Antibody Fv variants against ribosomal protein bL21

The target was bL21, a protein of the large ribosomal subunit, from an unclassified Elusimicrobiota bacterium. The site consisted mainly of strands and loops, with exposed backbone, a hydrophobic patch and many charged side chains.

Target sequence: MYAIVLIGNKQYKVSEGESILVDKLLKNDGEELVIESVLMINKESESIIGNPSIKNAKVIAEVTTQTKGPKVISFKRRRKKGYKKTRGHRTELTELKIKKIQVE

Starting Fv: VH: QVQLVQSGAEVKKPGASVKVSCKGSGYTFKDSFIHWVRQAPGQRLEWIGEINPRRGKAYYNQKFKGRVTLTVDISASTAYMELSSLRSEDTAVYYCARPADELSSGQLLDVWGQGTLVTVSS VL: DVVMTQSPLSLPVTPGEPASISCRSSQSDFFKNQLLTVNWYLQKPGQSPQLLIYGSLFRASGVPDRFSGSGSGTDFTLKISRVEAEDVGVYYCMQDWYGFYTFGQGTKVEIK

Predicted complex (target, then binder):
Amino acid sequence: MYAIVLIGNKQYKVSEGESILVDKLLKNDGEELVIESVLMINKESESIIGNPSIKNAKVIAEVTTQTKGPKVISFKRRRKKGYKKTRGHRTELTELKIKKIQVE
Amino acid sequence: QVQLVQSGAEVKKPGASVKVSCKGSGYTFKDSFIHWVRQAPGQRLEWIGEINPRRGKAYYNQKFKGRVTLTVDISASTAYMELSSLRSEDTAVYYCARPADELSSGQLLDVWGQGTLVTVSS
Amino acid sequence: DVVMTQSPLSLPVTPGEPASISCRSSQSDFFKNQLLTVNWYLQKPGQSPQLLIYGSLFRASGVPDRFSGSGSGTDFTLKISRVEAEDVGVYYCMQDWYGFYTFGQGTKVEIK
Repeated sequence: MYAIVLIGNKQYKVSEGESILVDKLLKNDGEELVIESVLMINKESESIIGNPSIKNAKVIAEVTTQTKGPKVISFKRRRKKGYKKTRGHRTELTELKIKKIQVE
Repeated sequence: QVQLVQSGAEVKKPGASVKVSCKGSGYTFKDSFIHWVRQAPGQRLEWIGEINPRRGKAYYNQKFKGRVTLTVDISASTAYMELSSLRSEDTAVYYCARPADELSSGQLLDVWGQGTLVTVSS
Repeated sequence: DVVMTQSPLSLPVTPGEPASISCRSSQSDFFKNQLLTVNWYLQKPGQSPQLLIYGSLFRASGVPDRFSGSGSGTDFTLKISRVEAEDVGVYYCMQDWYGFYTFGQGTKVEIK
């Protein structure tokens, strides 16, 4: 079972027990979040699809850490040896532990 | 209401620098990123960079690296963008922007300043 | 580098008729768990950009319900079910790829 949720302006595929990285949230570590913008829930036997969100669906998550995203690498192949120039650009992220996906 | 108010238009010569200010009100300034975007006449919007006001940490579009500096003054609730070694192609309207949501989403760019016209001419 | 490609670049419309604007991202890879989305902005003549649609699908506060967004993967669409005179301006799609913001070329919507 997984859900598609909106957090900020981005969509995420989430499963219970999974940790995900989202754009930085101004929350404290250990704080619980209720995500009410649930776009879809895929169960083994069926899918529930919102228009655009599912009524009475929510995802419960916990803030676990504040971190940075991976470096964005600009890669230009102008030479046979796979020339690349590493360019660090890291945005601030929040790690969420997905605790529960519930409907009703 | 959440507002961003920018400094007035500037006329500069090539090689000079310009510093545009962006004062935030109606929210806790340190709790939201400030982004800078420009638009040359007849051109698309172009992202310049962003700054985390709480940490003073800036991130830049590499096109502008070495010429742009983003800073904040928390006590004045004001962000600054300084662009140096100005060229005629830097003539543009410069905008600051931020998300309106102070709590969770952070990155929507739904509140924009009024824009600051910077003209670079001989 | 991510390229956002809009079509059409110019869209003359008659009030009351529908309009549709396409946006395609050159970025097909995404960070684990994240689905690619776009935001749509309208820049009316002489004004700052205003947010219309976020997360590909959601209307920003105060945006009339004649505006709707759709799409997934690399292909996204903004629709206006019935164009009004106040809807003229340049429409931009924008994608945020982990702190790198890229705007499309813009689609100029004007009354013919």

Numbering is sequential along each chain, and residues labelled heavy or light belong to the binder. At the start, light CDR1 lay along target K10 to K13, light CDR2 covered target L6, L39 and P52, and heavy CDR2 faced target H89 and E92. Nothing here was measured; every structure and outcome is a computed prediction. Each variant was built on the best design so far, called the working design, and compared with it.

1. The substitution was light L57N, and the predicted outcome for binding was essentially no change. The leucine had only grazed target Q11 and L39, and asparagine did the same while also brushing target P52. There was probably little hydrophobic burial to lose. The starting Fv remained the working design.

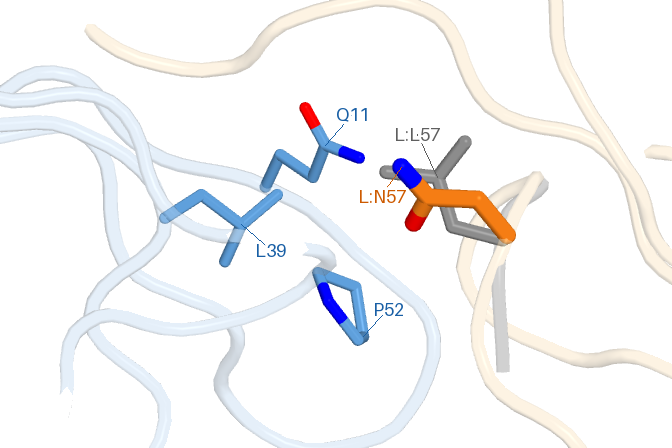
Light L57N near target Q11, L39 and P52, with the old side chain gray, the new one orange and target residues blue. Throughout, dashed lines are the polar contacts of just the one model drawn; the description keeps to bonds found in a majority of the models.

2. The light G99R variant was expected to bind about as tightly as the working design. In CDR3, arginine rested against target T91, which glycine had scarcely reached, and light D96 gained a hydrogen bond to target N9. The cost of ordering a long side chain may have offset these contacts, and glycine stayed.

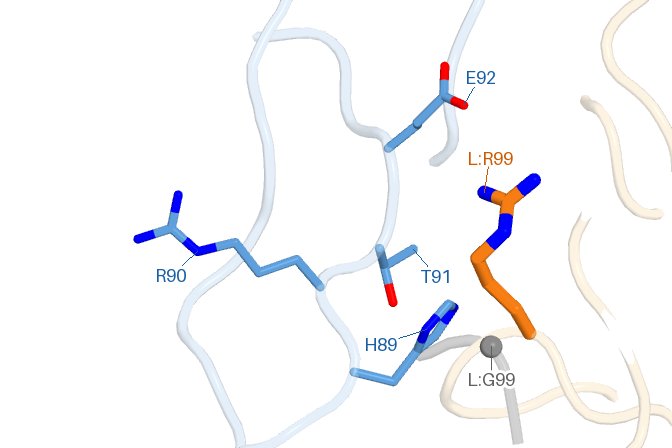
Light G99R beside target H89, R90, T91 and E92.

3. Heavy D101S + light F100T left the Fv a stronger predicted binder. Neither residue at heavy 101 made a lasting target contact. In light CDR3, threonine settled against target R87, whereas phenylalanine had only skimmed target H89. That contact could have helped, as could an indirect effect on heavy CDR3, but neither substitution was tested alone. Both entered the working design.

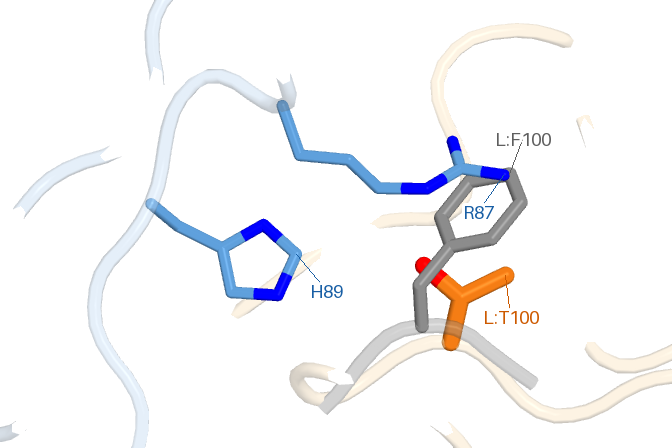
Light F100T with target R87 and H89.

4. With heavy D31Y + light Y98Q, the Fv was predicted to bind much as before. Heavy 31 stayed at the fringe of target L26, and light 98 at the fringe of target H89 and T91. Adding one aromatic ring and removing another left these marginal contacts as they were, and the pair was dropped.

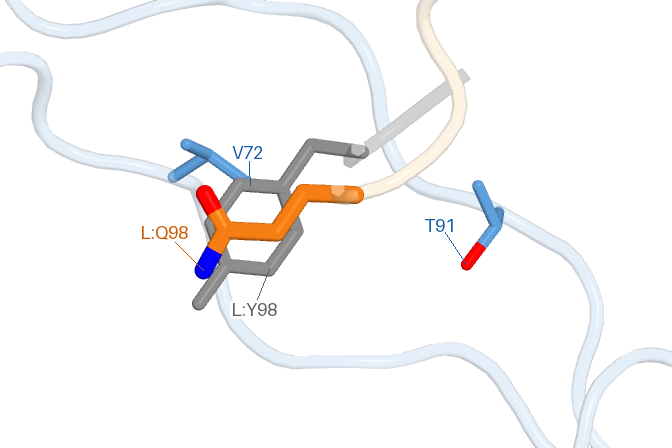
Light Y98Q with target V72 and T91.

5. For predicted binding, light N33Y was inconsequential. Tyrosine preserved the backbone pairing with target K13 and the contact with target I20. It lost asparagine's hydrogen bonds to target E18 and the K13 backbone, but lay against target Y12 and L21 and hydrogen-bonded to the L21 backbone. This looked like an even trade, and asparagine stayed.

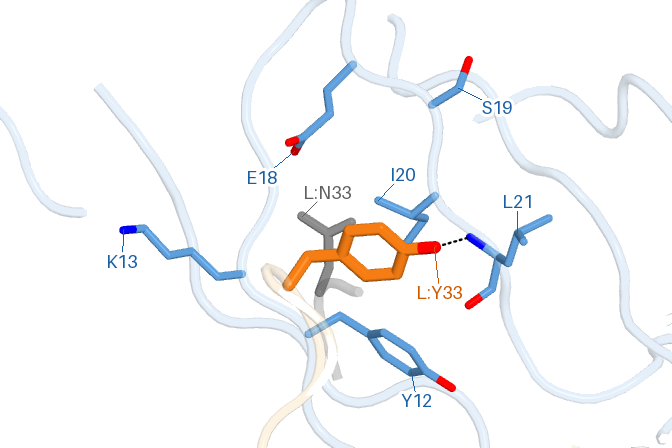
Light N33Y among target Y12, K13, E18, I20 and L21.

6. Heavy N52Y was introduced in CDR2, and the computed outcome was no real change. A hydrogen bond to target E92 gave way to packing against the same residue. The ring's larger surface perhaps made up for the lost polar interaction. The substitution was not kept.

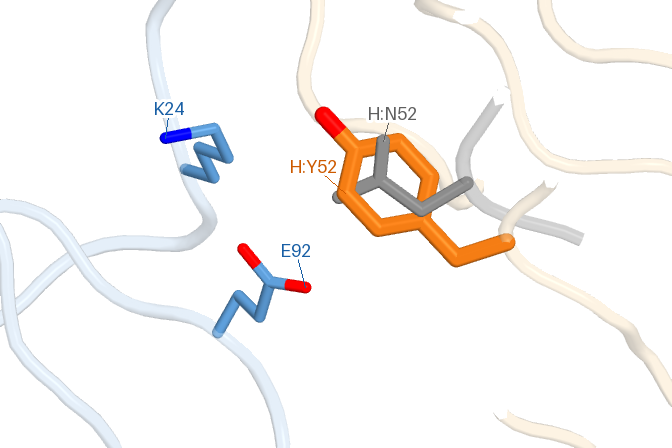
Heavy N52Y near target K24 and E92.

7. The light G55L variant was expected to bind far more weakly than the working design. The glycine backbone in CDR2 had hydrogen-bonded to target Q11, whereas the leucine variant could not be placed reliably on the target. Such a close approach probably left no room for a bulky side chain, or required a backbone shape that favors glycine. Glycine was retained.

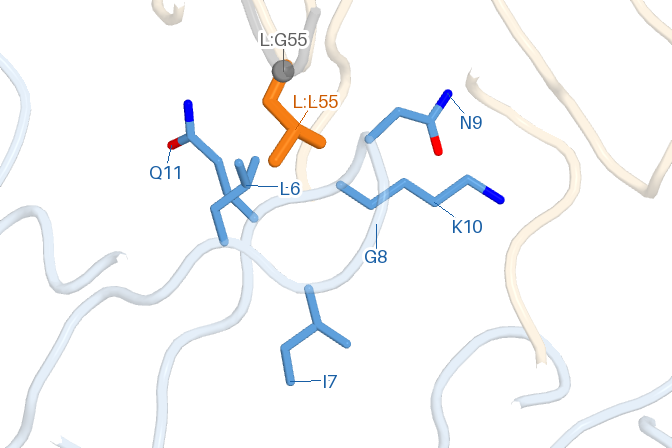
Light G55L laid onto the earlier design's pose, with target L6 through Q11.

8. Light S56Y left the Fv a much weaker predicted binder. Serine had made only glancing contact with target Q11, yet with tyrosine no dependable binding arrangement emerged. That faint contact did not explain so large a loss, though the ring may have crowded the interface or distorted CDR2. Serine stayed.

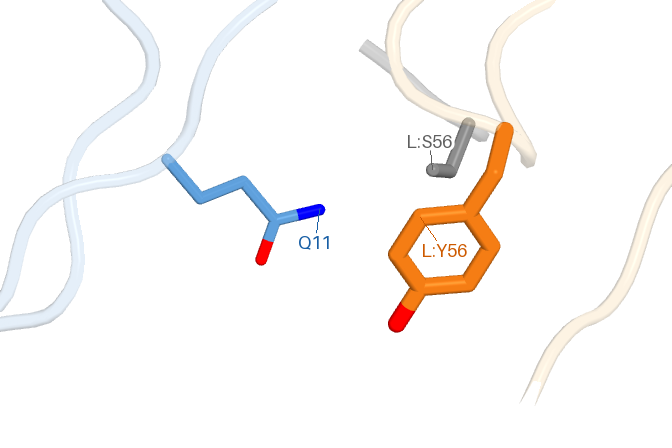
Light S56Y beside target Q11.

9. With heavy Y59R + light F31L, the modelled Fv bound about as well as before. Heavy 59 lost its hydrogen bond to target E92 and most of its contact with target H89, while light 31 moved from target L21 to P70. The Fv shifted, gaining a hydrogen bond from light Q34 to target Y12 but losing the one from heavy N52 to target E92. Gains and losses seemingly balanced, and neither substitution was kept.

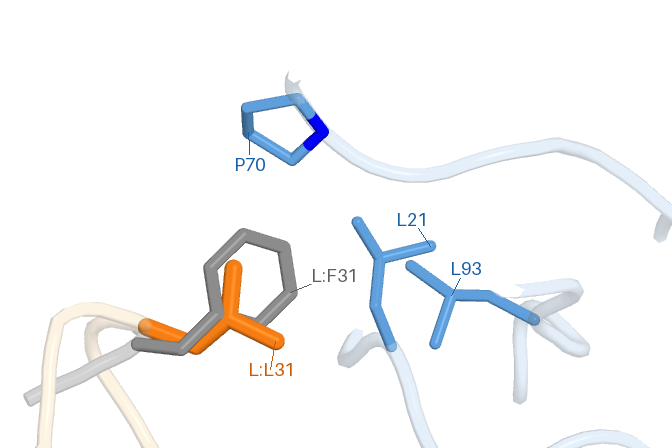
Light F31L with target L21, P70 and L93.

10. For computed binding, heavy S32T + heavy S105R made little difference. Threonine, like serine, just reached target L26. In CDR3, heavy S105 had rested against target D23, but arginine only brushed target G8 and N9, forming no salt bridge with that aspartate. The working design was unchanged.

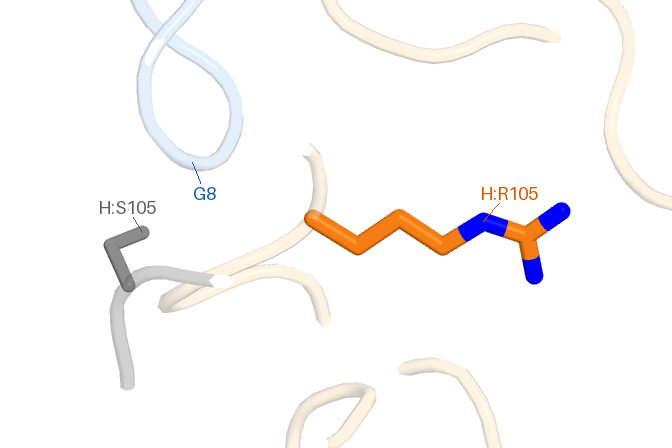
Heavy S105R near target G8, with the old binder laid onto the new pose.

11. The substitution was heavy R55W, and predicted binding stayed about level. Arginine had sat close to the similarly charged target K68. Tryptophan removed that pairing but made only slight contact with target E92, so any relief of repulsion was apparently small. Arginine remained.

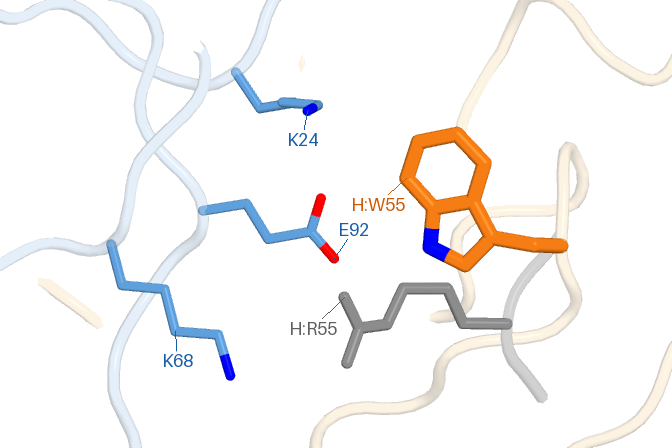
Heavy R55W with target K24, K68 and E92.

12. The light Q34E variant was expected to bind about as tightly as the working design. Glutamate kept the contacts with target K10 and Y12 and added a salt bridge to K10, while the light G99 backbone gained a hydrogen bond to target H89. The cost of desolvating a new charge may have cancelled the benefit, and glutamine stayed.

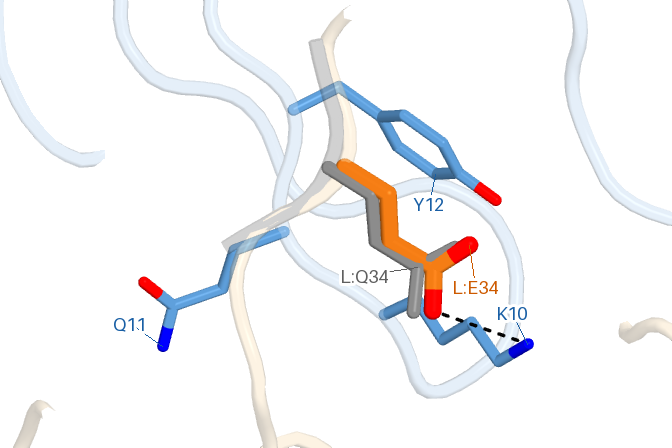
Light Q34E alongside target K10, Q11 and Y12.

13. Heavy P99D left the Fv a stronger predicted binder. Proline had made no consistent target contact, and aspartate only just reached target R90. However, the Fv shifted: heavy E102 came against target K24 and paired backbones with target L26, despite nearing the acidic target E92, while heavy Q107 left target D23. Removing proline's constraint plausibly let CDR3 settle differently. The substitution was carried forward.

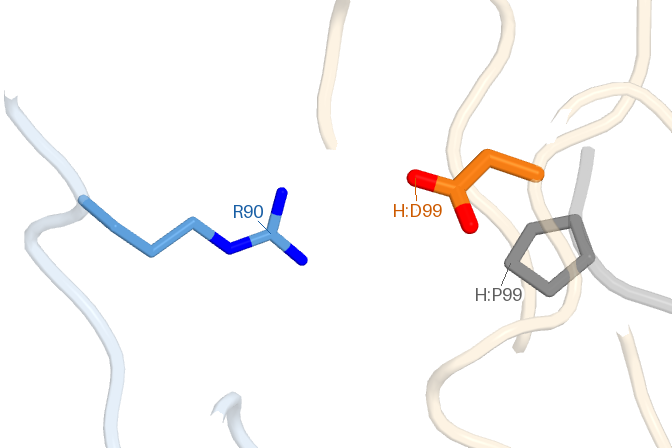
Heavy P99D near target R90.

14. With light F31E, the Fv was predicted to bind more avidly. In the current working design, this CDR1 phenylalanine no longer had a stable target partner. Glutamate lay against the helical target residue R77 and formed a salt bridge with it. Exchanging an idle hydrophobic ring for a complementary charge likely explained the gain, and it was kept.

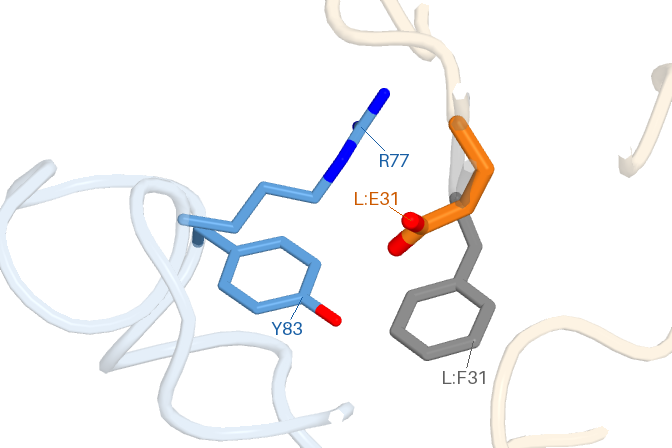
Light F31E with target R77 and Y83.

15. For predicted binding, heavy L108H was harmful. Leucine had nestled against target N9 and hydrogen-bonded to it through the backbone, whereas histidine held no persistent contact. The Fv moved, and heavy E102 lost its hold on target K24 and L26. New contacts from heavy F33 and a salt bridge from heavy E50 to target K24 apparently did not compensate. Leucine was retained.

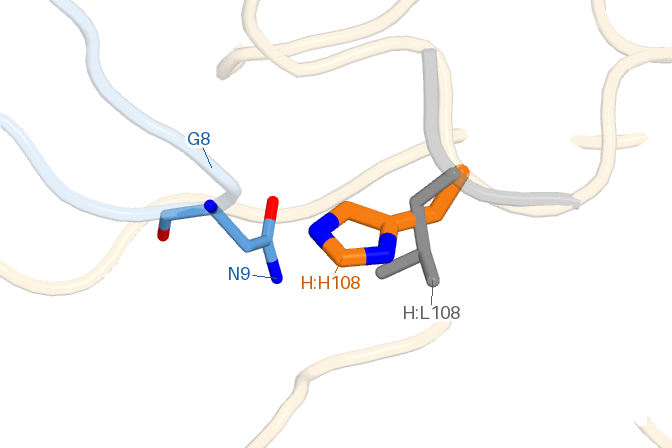
Heavy L108H near target G8 and N9, with the old binder laid onto the new pose.

The best design overall carried heavy P99D + heavy D101S + light F31E + light F100T. It was predicted to bind far better than the starting Fv, with moderate confidence in the modelled interface.

Final Fv: VH: QVQLVQSGAEVKKPGASVKVSCKGSGYTFKDSFIHWVRQAPGQRLEWIGEINPRRGKAYYNQKFKGRVTLTVDISASTAYMELSSLRSEDTAVYYCARDASELSSGQLLDVWGQGTLVTVSS VL: DVVMTQSPLSLPVTPGEPASISCRSSQSDFEKNQLLTVNWYLQKPGQSPQLLIYGSLFRASGVPDRFSGSGSGTDFTLKISRVEAEDVGVYYCMQDWYGTYTFGQGTKVEIK

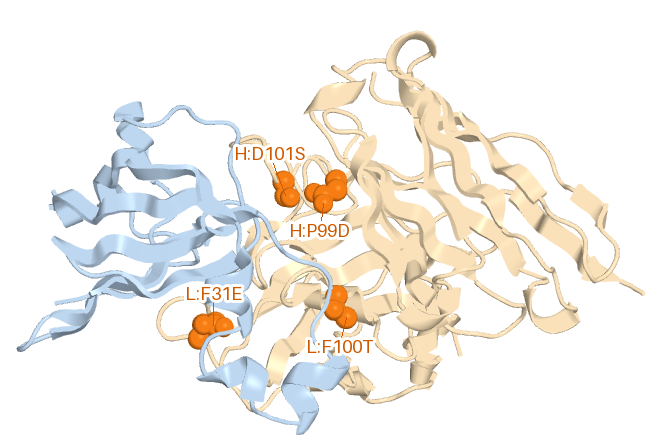
The whole final complex, with the target pale blue, the binder pale orange and side chains that differ from the start as orange spheres.

The predictions favored an interface built on backbone hydrogen bonds: light N33 to target K13, light L35 and G55 to target Q11, heavy L108 to target N9, and heavy E102 to target L26. Around these, aromatic light Y54 and F58 covered the hydrophobic patch at target L6, and acidic light D96 and E31 paired with target K10 and R77. Aspartate was favored over proline at heavy 99, and serine at heavy 101 with threonine at light 100 was favored as a pair. Light 33 accepted asparagine or tyrosine, while larger side chains at the margins generally added nothing. The changes to avoid, by these predictions, were bulky residues at light 55 or 56 and histidine in place of leucine at heavy 108.